User: A glutamine flanked by acidic residues sits on a strand of my target, a glutaredoxin domain-containing protein from Diacronema lutheri. How does my nanobody meet it?

Target: MGDANAGIQILVTAMGSNALQVAETRKLVDLLLNKKVTFEQIDGSSDADLRNKMWEKSGKRSYPQIFLNGEFWGDLDMIQSLVDNNEFDKTFAAYMTGPTPRNTQQE

Starting nanobody: EVQLVESGGGLVQPGGSLRLSCVGSGRTFSTYSVGWYRQAPGQEPEFLARIFRNGNAVYADSVKGRFTISRDLAKSTVYLQMDYLKPEDTAVYYCNAIEVGGRDSAWGQGTQVTVSS

Predicted complex (target, then binder):
């Protein structure tokens, strides 16, 4: 595993069968990709210790969750609110790539 | 979308070994994490092992020391070596791939492992 504390991580699950949970994860991933945000998906079903630490930080046992530099940042509703208020780009500029020849090489 | 095919399952006696393969097509595995799961009839699916982009792996406590995940990126294949098999290891085994920084993910169709004398 790379440095799990750097950048944007989204907590997801490979084991999800809840249709709402699956749709929200897809919507979050699509939003981040459309905004050219670099992120890592962390599968909570594969790393129970890491998942439990992330759940402790957020106080929630849900998916998906967004972490920024290892700290709980929010969920899909919070990201959507930033987009609706035209605040997303200001908030996440440091994690956005321009035209992307090599997007996440050890930065 | 990556497509995954598992193979290597079968009938084996207790104490025996099997090596499962998960072959990916359409995409290389270098940007994916790949895991193995199993499900016995009437039970919740159970995580077994995952290999990450950097080659490190994690294991469920129930299989640590008996199962080993590995990969050959040139062949787009991830393996699960299963040793000292027990009847409670009987299940359908599935592989799962997640594109770490993208949208792609997939499950294989599964391969049956039966441990019985």
């Amino acid at each position: 595993m790379g440095d799990a504390n750097a950048g944007i991580q989204i907590l997801v699950t490979a084991m999800g069968s809840n249709a709402l949970q699956v749709a929200e994860t897809r919507k979050l991933v699509d939003l981040l990709l459309n905004k050219k945000v670099t992120f890592e998906q962390i599968d909570g079903s594969s790393d129970a210790d890491l998942r439990n630490k992330m759940w402790e930080k957020s106080g929630k046992r849900s998916y998906p969750q967004i972490f920024l530099n290892g700290e709980f940042w929010g969920d899909l509703d919070m990201i959507q609110s930033l987009v609706d208020n035209n605040e997303f780009d200001k908030t996440f500029a440091a994690y956005m790539t321009g035209p992307t020849p090599r997007n996440t090489q050890q930065e | 979308e990556v497509q995954l095919v598992e193979s290597g399952g079968g009938l084996v006696q207790p104490g025996g070994s099997l090596r499962l393969s998960c072959v990916g097509s359409g995409r290389t595995f270098s940007t994916y994490s790949v895991g193995w799961y199993r499900q016995a009839p009437g039970q919740e699916p159970e995580f077994l092992a995952r290999i990450f982009r950097n080659g490190n792996a994690v294991y469920a406590d129930s299989v640590k020391g008996r199962f080993t995940i590995s990969r050959d990126l040139a062949k787009s294949t991830v393996y699960l070596q299963m040793d000292y098999l027990k009847p409670e290891d009987t299940a359908v085994y599935y592989c799962n791939a997640i594109e770490v920084g993208g949208r792609d993910s997939a499950w294989g169709q599964g391969t049956q492992v039966t441990v019985s004398s």

Model: The structures, and whether each substitution raises or lowers binding, are computed predictions that no measurement has confirmed. Numbering runs sequentially along each chain.

That glutamine, Gln41, hydrogen-bonds with the backbone of the nanobody's CDR3 at Glu99, Val100 and Gly102. Also in CDR3, Arg103 reaches a target helix. In CDR2, Arg50 and Arg53 pair with the target's Asp43 and Glu40, while the framework rests against its loops. This design is our first reference.

User: What does Arg50Lys + Phe52Lys do?

Model: Predicted binding is stronger, and this candidate becomes the reference. Lys50 keeps arginine's salt bridge to the target's Asp43 and hydrogen bond to Ser46. Phe52 had no steady partner, whereas Lys52 grazes the target's Asp47, although the nanobody's Tyr37 loses its hydrogen bond to Ser46. A positive charge near Asp47 plausibly helps, but this pair cannot separate the substitutions.

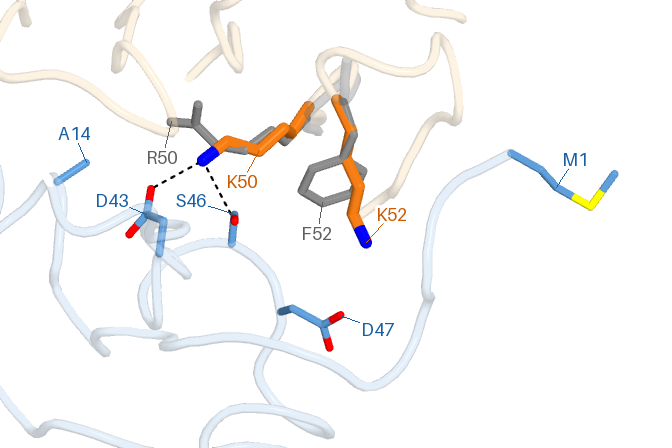
Arg50Lys + Phe52Lys near the target's Asp43, Ser46 and Asp47, with old side chains gray, new ones orange and target residues blue. Here and below, any dashes link polar atoms that lie close in one sampled model; only those that persist from model to model count as bonds in the text.

User: And Ile98Tyr + Gly102Ile, in CDR3?

Model: The predicted effect is strongly negative, so the reference stays. Ile98 lay against the target's Gln41 and Asp43, and Gly102 bonded to Gln41 through its backbone. The candidate has no reliable placement on the target; either larger residue might be responsible.

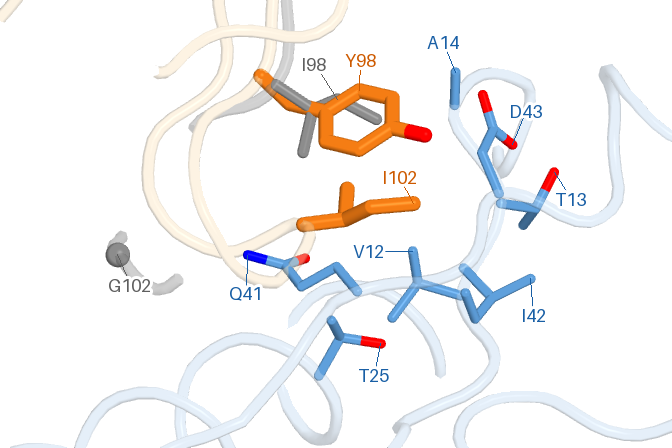
Ile98Tyr + Gly102Ile laid onto the reference's pose, near the target's Ala14, Gln41 and Asp43.

User: What about Arg103Ala?

Model: Predicted binding is much weaker, and the complex cannot be modelled with confidence. Arg103 formed a salt bridge with the target's Asp30 and leaned on Leu33. Alanine has neither the charge nor the reach, so it probably gives up an anchor on the helix.

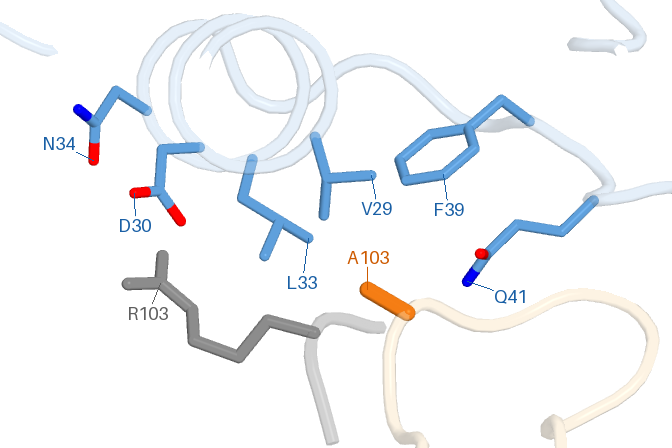
Arg103Ala beside the target's Asp30 and Leu33.

User: How does Gly101Phe fare?

Model: Predicted binding is essentially unchanged, and the reference stands. Glycine only skimmed the target's Leu33 and Phe39, while the new ring rests on Glu40. That contact brings no evident gain.

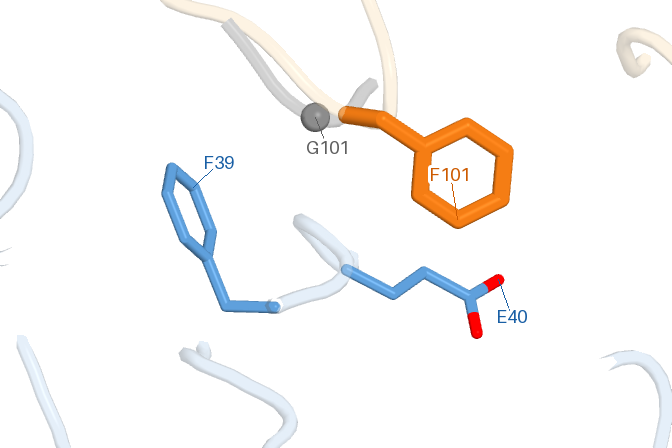
Gly101Phe with the target's Phe39 and Glu40.

User: And Gly102Thr?

Model: The predicted effect is strongly negative. Where glycine offered a backbone hydrogen bond to the target's Gln41, threonine leaves the whole binding arrangement uncertain. Glycine takes little room and allows backbone angles other residues resist, and this loop may need either property.

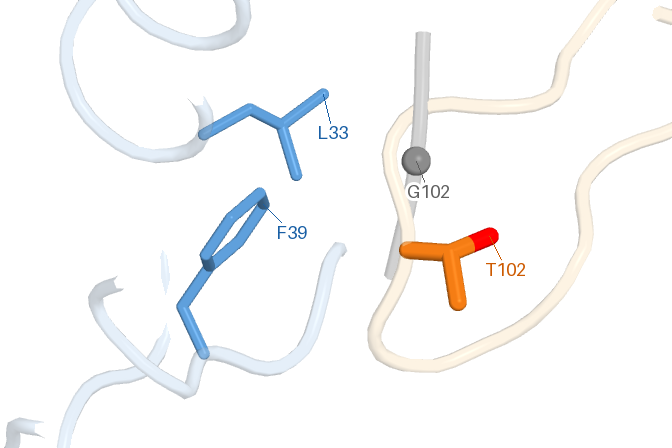
Gly102Thr near the target's Leu33 and Phe39.

User: What happens with Val58Ile, in CDR2?

Model: It gives stronger predicted binding and joins Lys50 and Lys52 in the new reference. Valine just brushed the target's Ser46; isoleucine, one carbon larger, settles against Asp47. The added reach probably improves the fit to this loop.

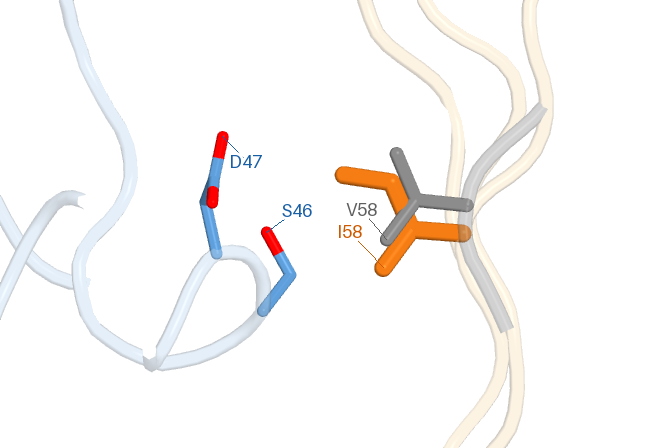
Val58Ile beside the target's Ser46 and Asp47.

User: And Val100Leu?

Model: Predicted binding is weaker, so valine stays. The backbone pairing with the target's Gln41 survives, but the side chain shifts its packing from Glu40 to Gln41. Valine branches at its beta carbon, which favors a strand-like backbone, and leucine's longer shape may suit this pairing less well.

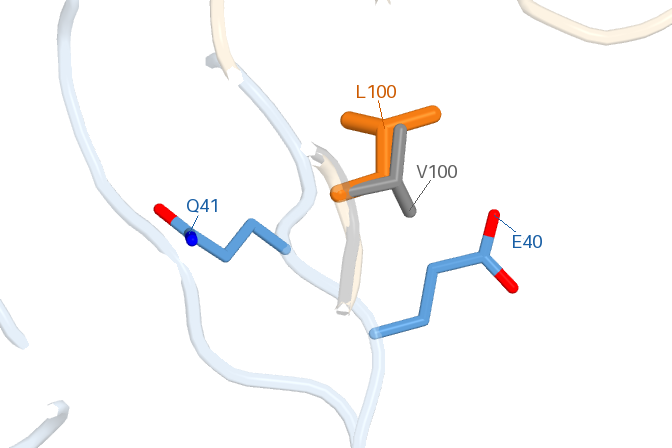
Val100Leu against the target's Glu40 and Gln41.

User: What about Ile58Val + Gly101Pro?

Model: The predicted effect is strongly negative, with no trustworthy model of the complex. The pair replaces Ile58, which touched the target's Asp47, and stiffens a position that skimmed Leu33 and Phe39. Earlier references accommodated Val58, so proline is the likelier cause, perhaps by distorting the backbone that meets Gln41.

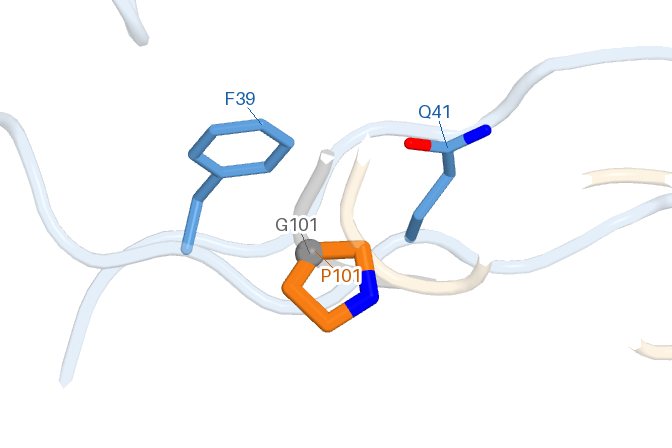
The Gly101Pro substitution near the target's Phe39 and Gln41.

User: How about Gly101Leu?

Model: Predicted binding is much weaker. Leucine trades glycine's faint contacts with the target's Leu33 and Phe39 for packing on Glu40. Phenylalanine did the same without penalty on the earlier reference, so the contacts do not explain the drop.

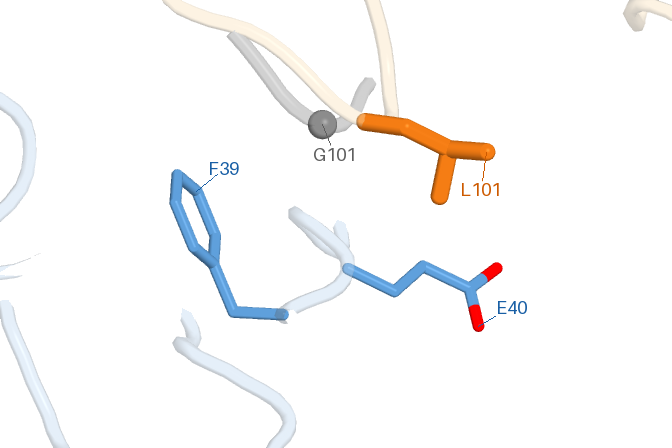
Gly101Leu with the target's Phe39 and Glu40.

User: What does Val100His do?

Model: Its predicted effect is strongly negative. Histidine hardly meets the target's Glu40 and Gln41, and valine's backbone pairing disappears. Elsewhere, the nanobody's Tyr37 gains packing on Ser45, but Ile58 leaves Asp47. The ring may unsettle the fit beyond CDR3.

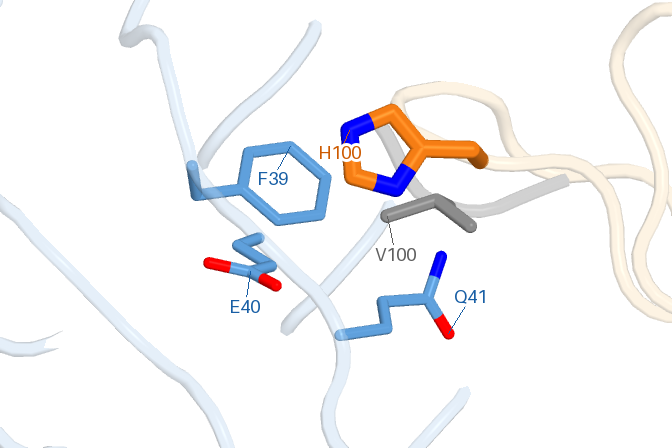
Val100His near the target's Phe39, Glu40 and Gln41.

User: And Val100Tyr?

Model: Predicted binding is much weaker, although tyrosine keeps both the packing on the target's Glu40 and the backbone pairing with Gln41. Farther off, the nanobody's Pro45 gains contact with Met15, while Lys52 loses the salt bridge it makes to Asp47 in the reference. Local contacts cannot explain this result, but the bulky ring may shift the nanobody.

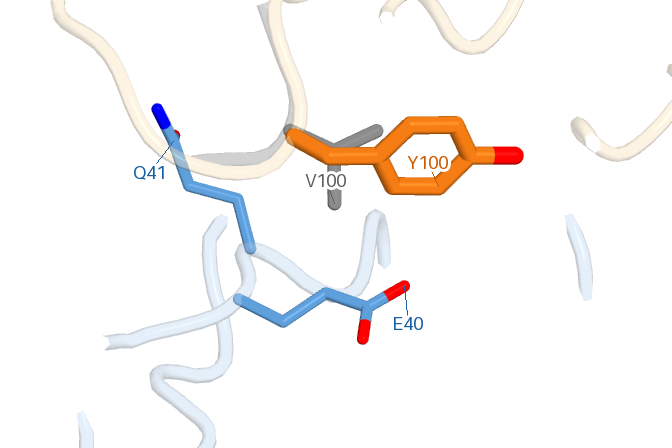
Val100Tyr beside the target's Glu40 and Gln41.

User: What about Ile98Trp + Val100His?

Model: The predicted effect is negative, and the reference holds. Tryptophan keeps isoleucine's contact with the target's Gln41, leaves Asp43 and spreads over Val12, Thr13 and Ala14. His100 again loses the backbone pairing. The drop is smaller than with histidine alone, so tryptophan may partly compensate, though its effect alongside valine is unknown.

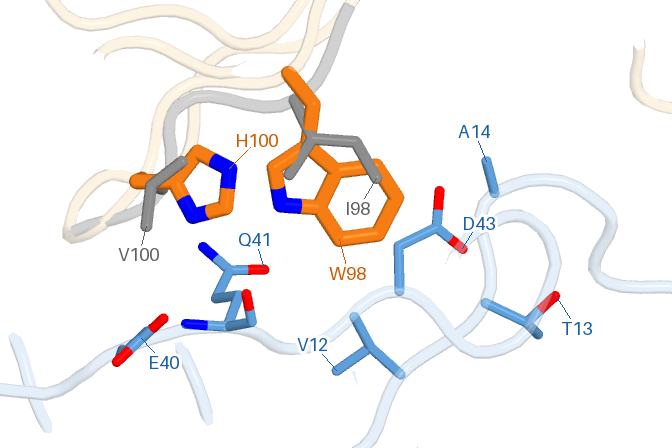
Ile98Trp + Val100His with the target's Val12, Thr13, Ala14, Glu40, Gln41 and Asp43.

User: And Lys50Arg?

Model: Predicted binding is much stronger, making this the reference, with Lys52 and Ile58 retained. Both side chains form a salt bridge with the target's Asp43 and pack on and hydrogen-bond to Ser46, so the contacts alone do not explain the gain. Arginine's flat guanidinium group may meet these partners with better geometry. This also suggests that Lys52 drove the first candidate's improvement.

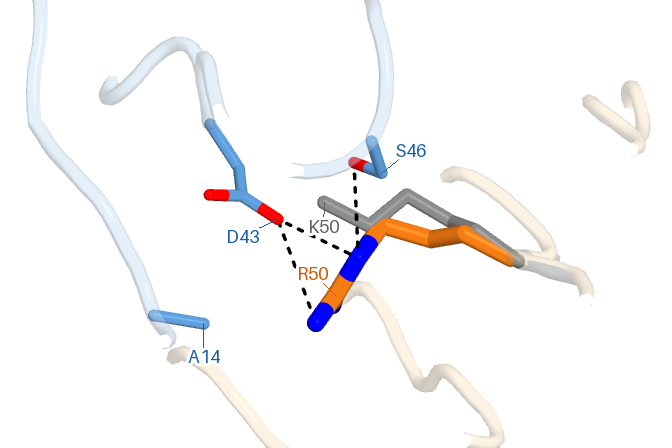
Lys50Arg beside the target's Asp43 and Ser46.

User: How does Val100His fare on this reference?

Model: The predicted effect is again strongly negative. This time histidine keeps the backbone pairing with the target's Gln41 and adds a hydrogen bond to that backbone, while the nanobody's Pro45 picks up Met15. Valine's packing on Glu40 is gone. Pairing alone apparently cannot make up for an ill-suited side chain.

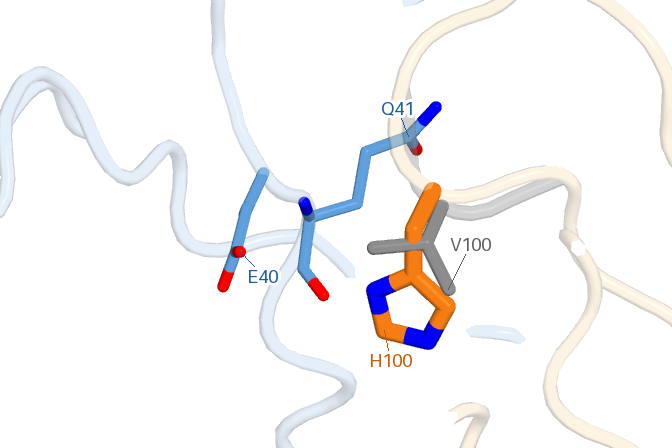
Val100His with the target's Glu40 and Gln41.

User: What happens with Ile98Leu + Gly102Tyr?

Model: Predicted binding is much weaker. Leu98 keeps the target's Asp43 but loses Gln41, and Tyr102 finds no lasting partner. The nanobody's Glu99 also lets go of Gln41, and Lys52 and Ile58 lose Asp47. Tyr37, Pro45 and Arg103 gain packing on the target's Ser45, Met15 and Val29, respectively. The interface seems to rearrange, though neither substitution can be blamed alone.

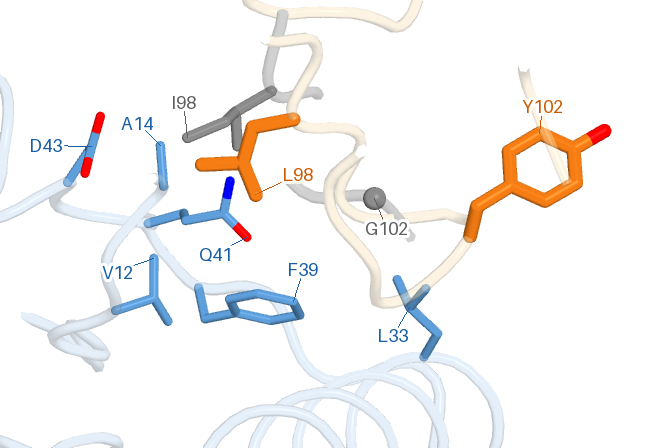
Ile98Leu + Gly102Tyr near the target's Leu33, Phe39, Gln41 and Asp43.

User: And Val100Thr?

Model: The predicted effect is neutral, so valine remains. Threonine preserves the backbone pairing with the target's Gln41 and gives up the packing on Glu40 at no clear cost. Since it shares valine's size and beta branch, shape probably matters more here than that packing does.

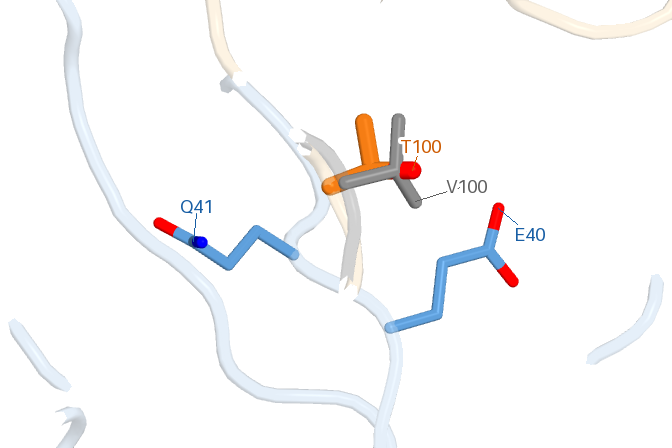
Val100Thr beside the target's Glu40 and Gln41.

User: What about Arg103Gly?

Model: Predicted binding is weaker, and arginine stays. The salt bridge to the target's Asp30 and the packing on Leu33 give way to a backbone hydrogen bond with its Arg26. That bond may explain why the loss is milder than with alanine, although the references differ.

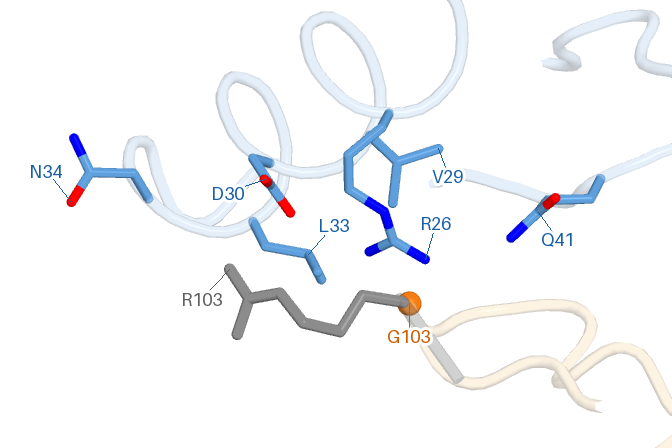
Arg103Gly near the target's Arg26, Asp30 and Leu33.

User: Which design comes out best?

Model: The one carrying Phe52Lys + Val58Ile, with Arg50 restored. Its predicted binding is much stronger than the starting design's, and its interface is modelled confidently. Lys52 forms a salt bridge with the target's Asp47, and Ile58 lies against Ser46 and Asp47.

Final nanobody: EVQLVESGGGLVQPGGSLRLSCVGSGRTFSTYSVGWYRQAPGQEPEFLARIKRNGNAIYADSVKGRFTISRDLAKSTVYLQMDYLKPEDTAVYYCNAIEVGGRDSAWGQGTQVTVSS

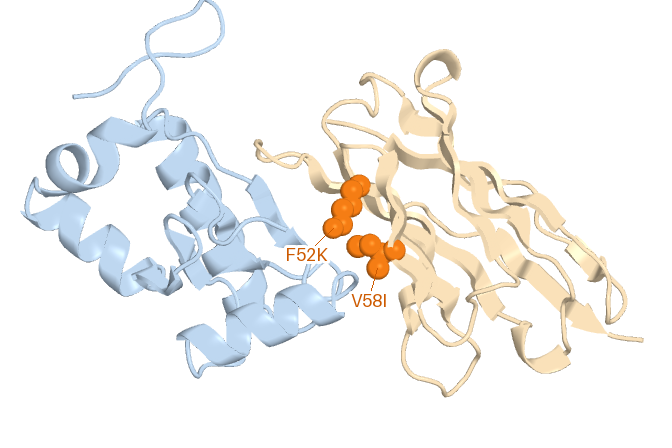
The whole final complex, with the target pale blue, the nanobody pale orange and the side chains that differ from the start as orange spheres.

User: So what does this target want from a binder?

Model: The predictions favor positive charges facing its aspartates: arginine over lysine at nanobody position 50 for Asp43, Arg103 for Asp30, and probably Lys52 for Asp47. Isoleucine at 58 adds packing beside that last pair. The framework's Tyr37, Phe47 and Trp107 also support the modelled interface, though none was varied.

Along the target's Gln41, they favor a compact CDR3 whose backbone can hydrogen-bond: a small beta-branched residue at 100, valine or threonine, and glycine at 102. Isoleucine remains the best-supported choice at 98, where alternatives came only in pairs. At 101, phenylalanine is tolerated but offers no predicted gain over glycine.

They argue against larger side chains at 100, leucine and probably proline at 101, replacing Gly102, and cutting back Arg103.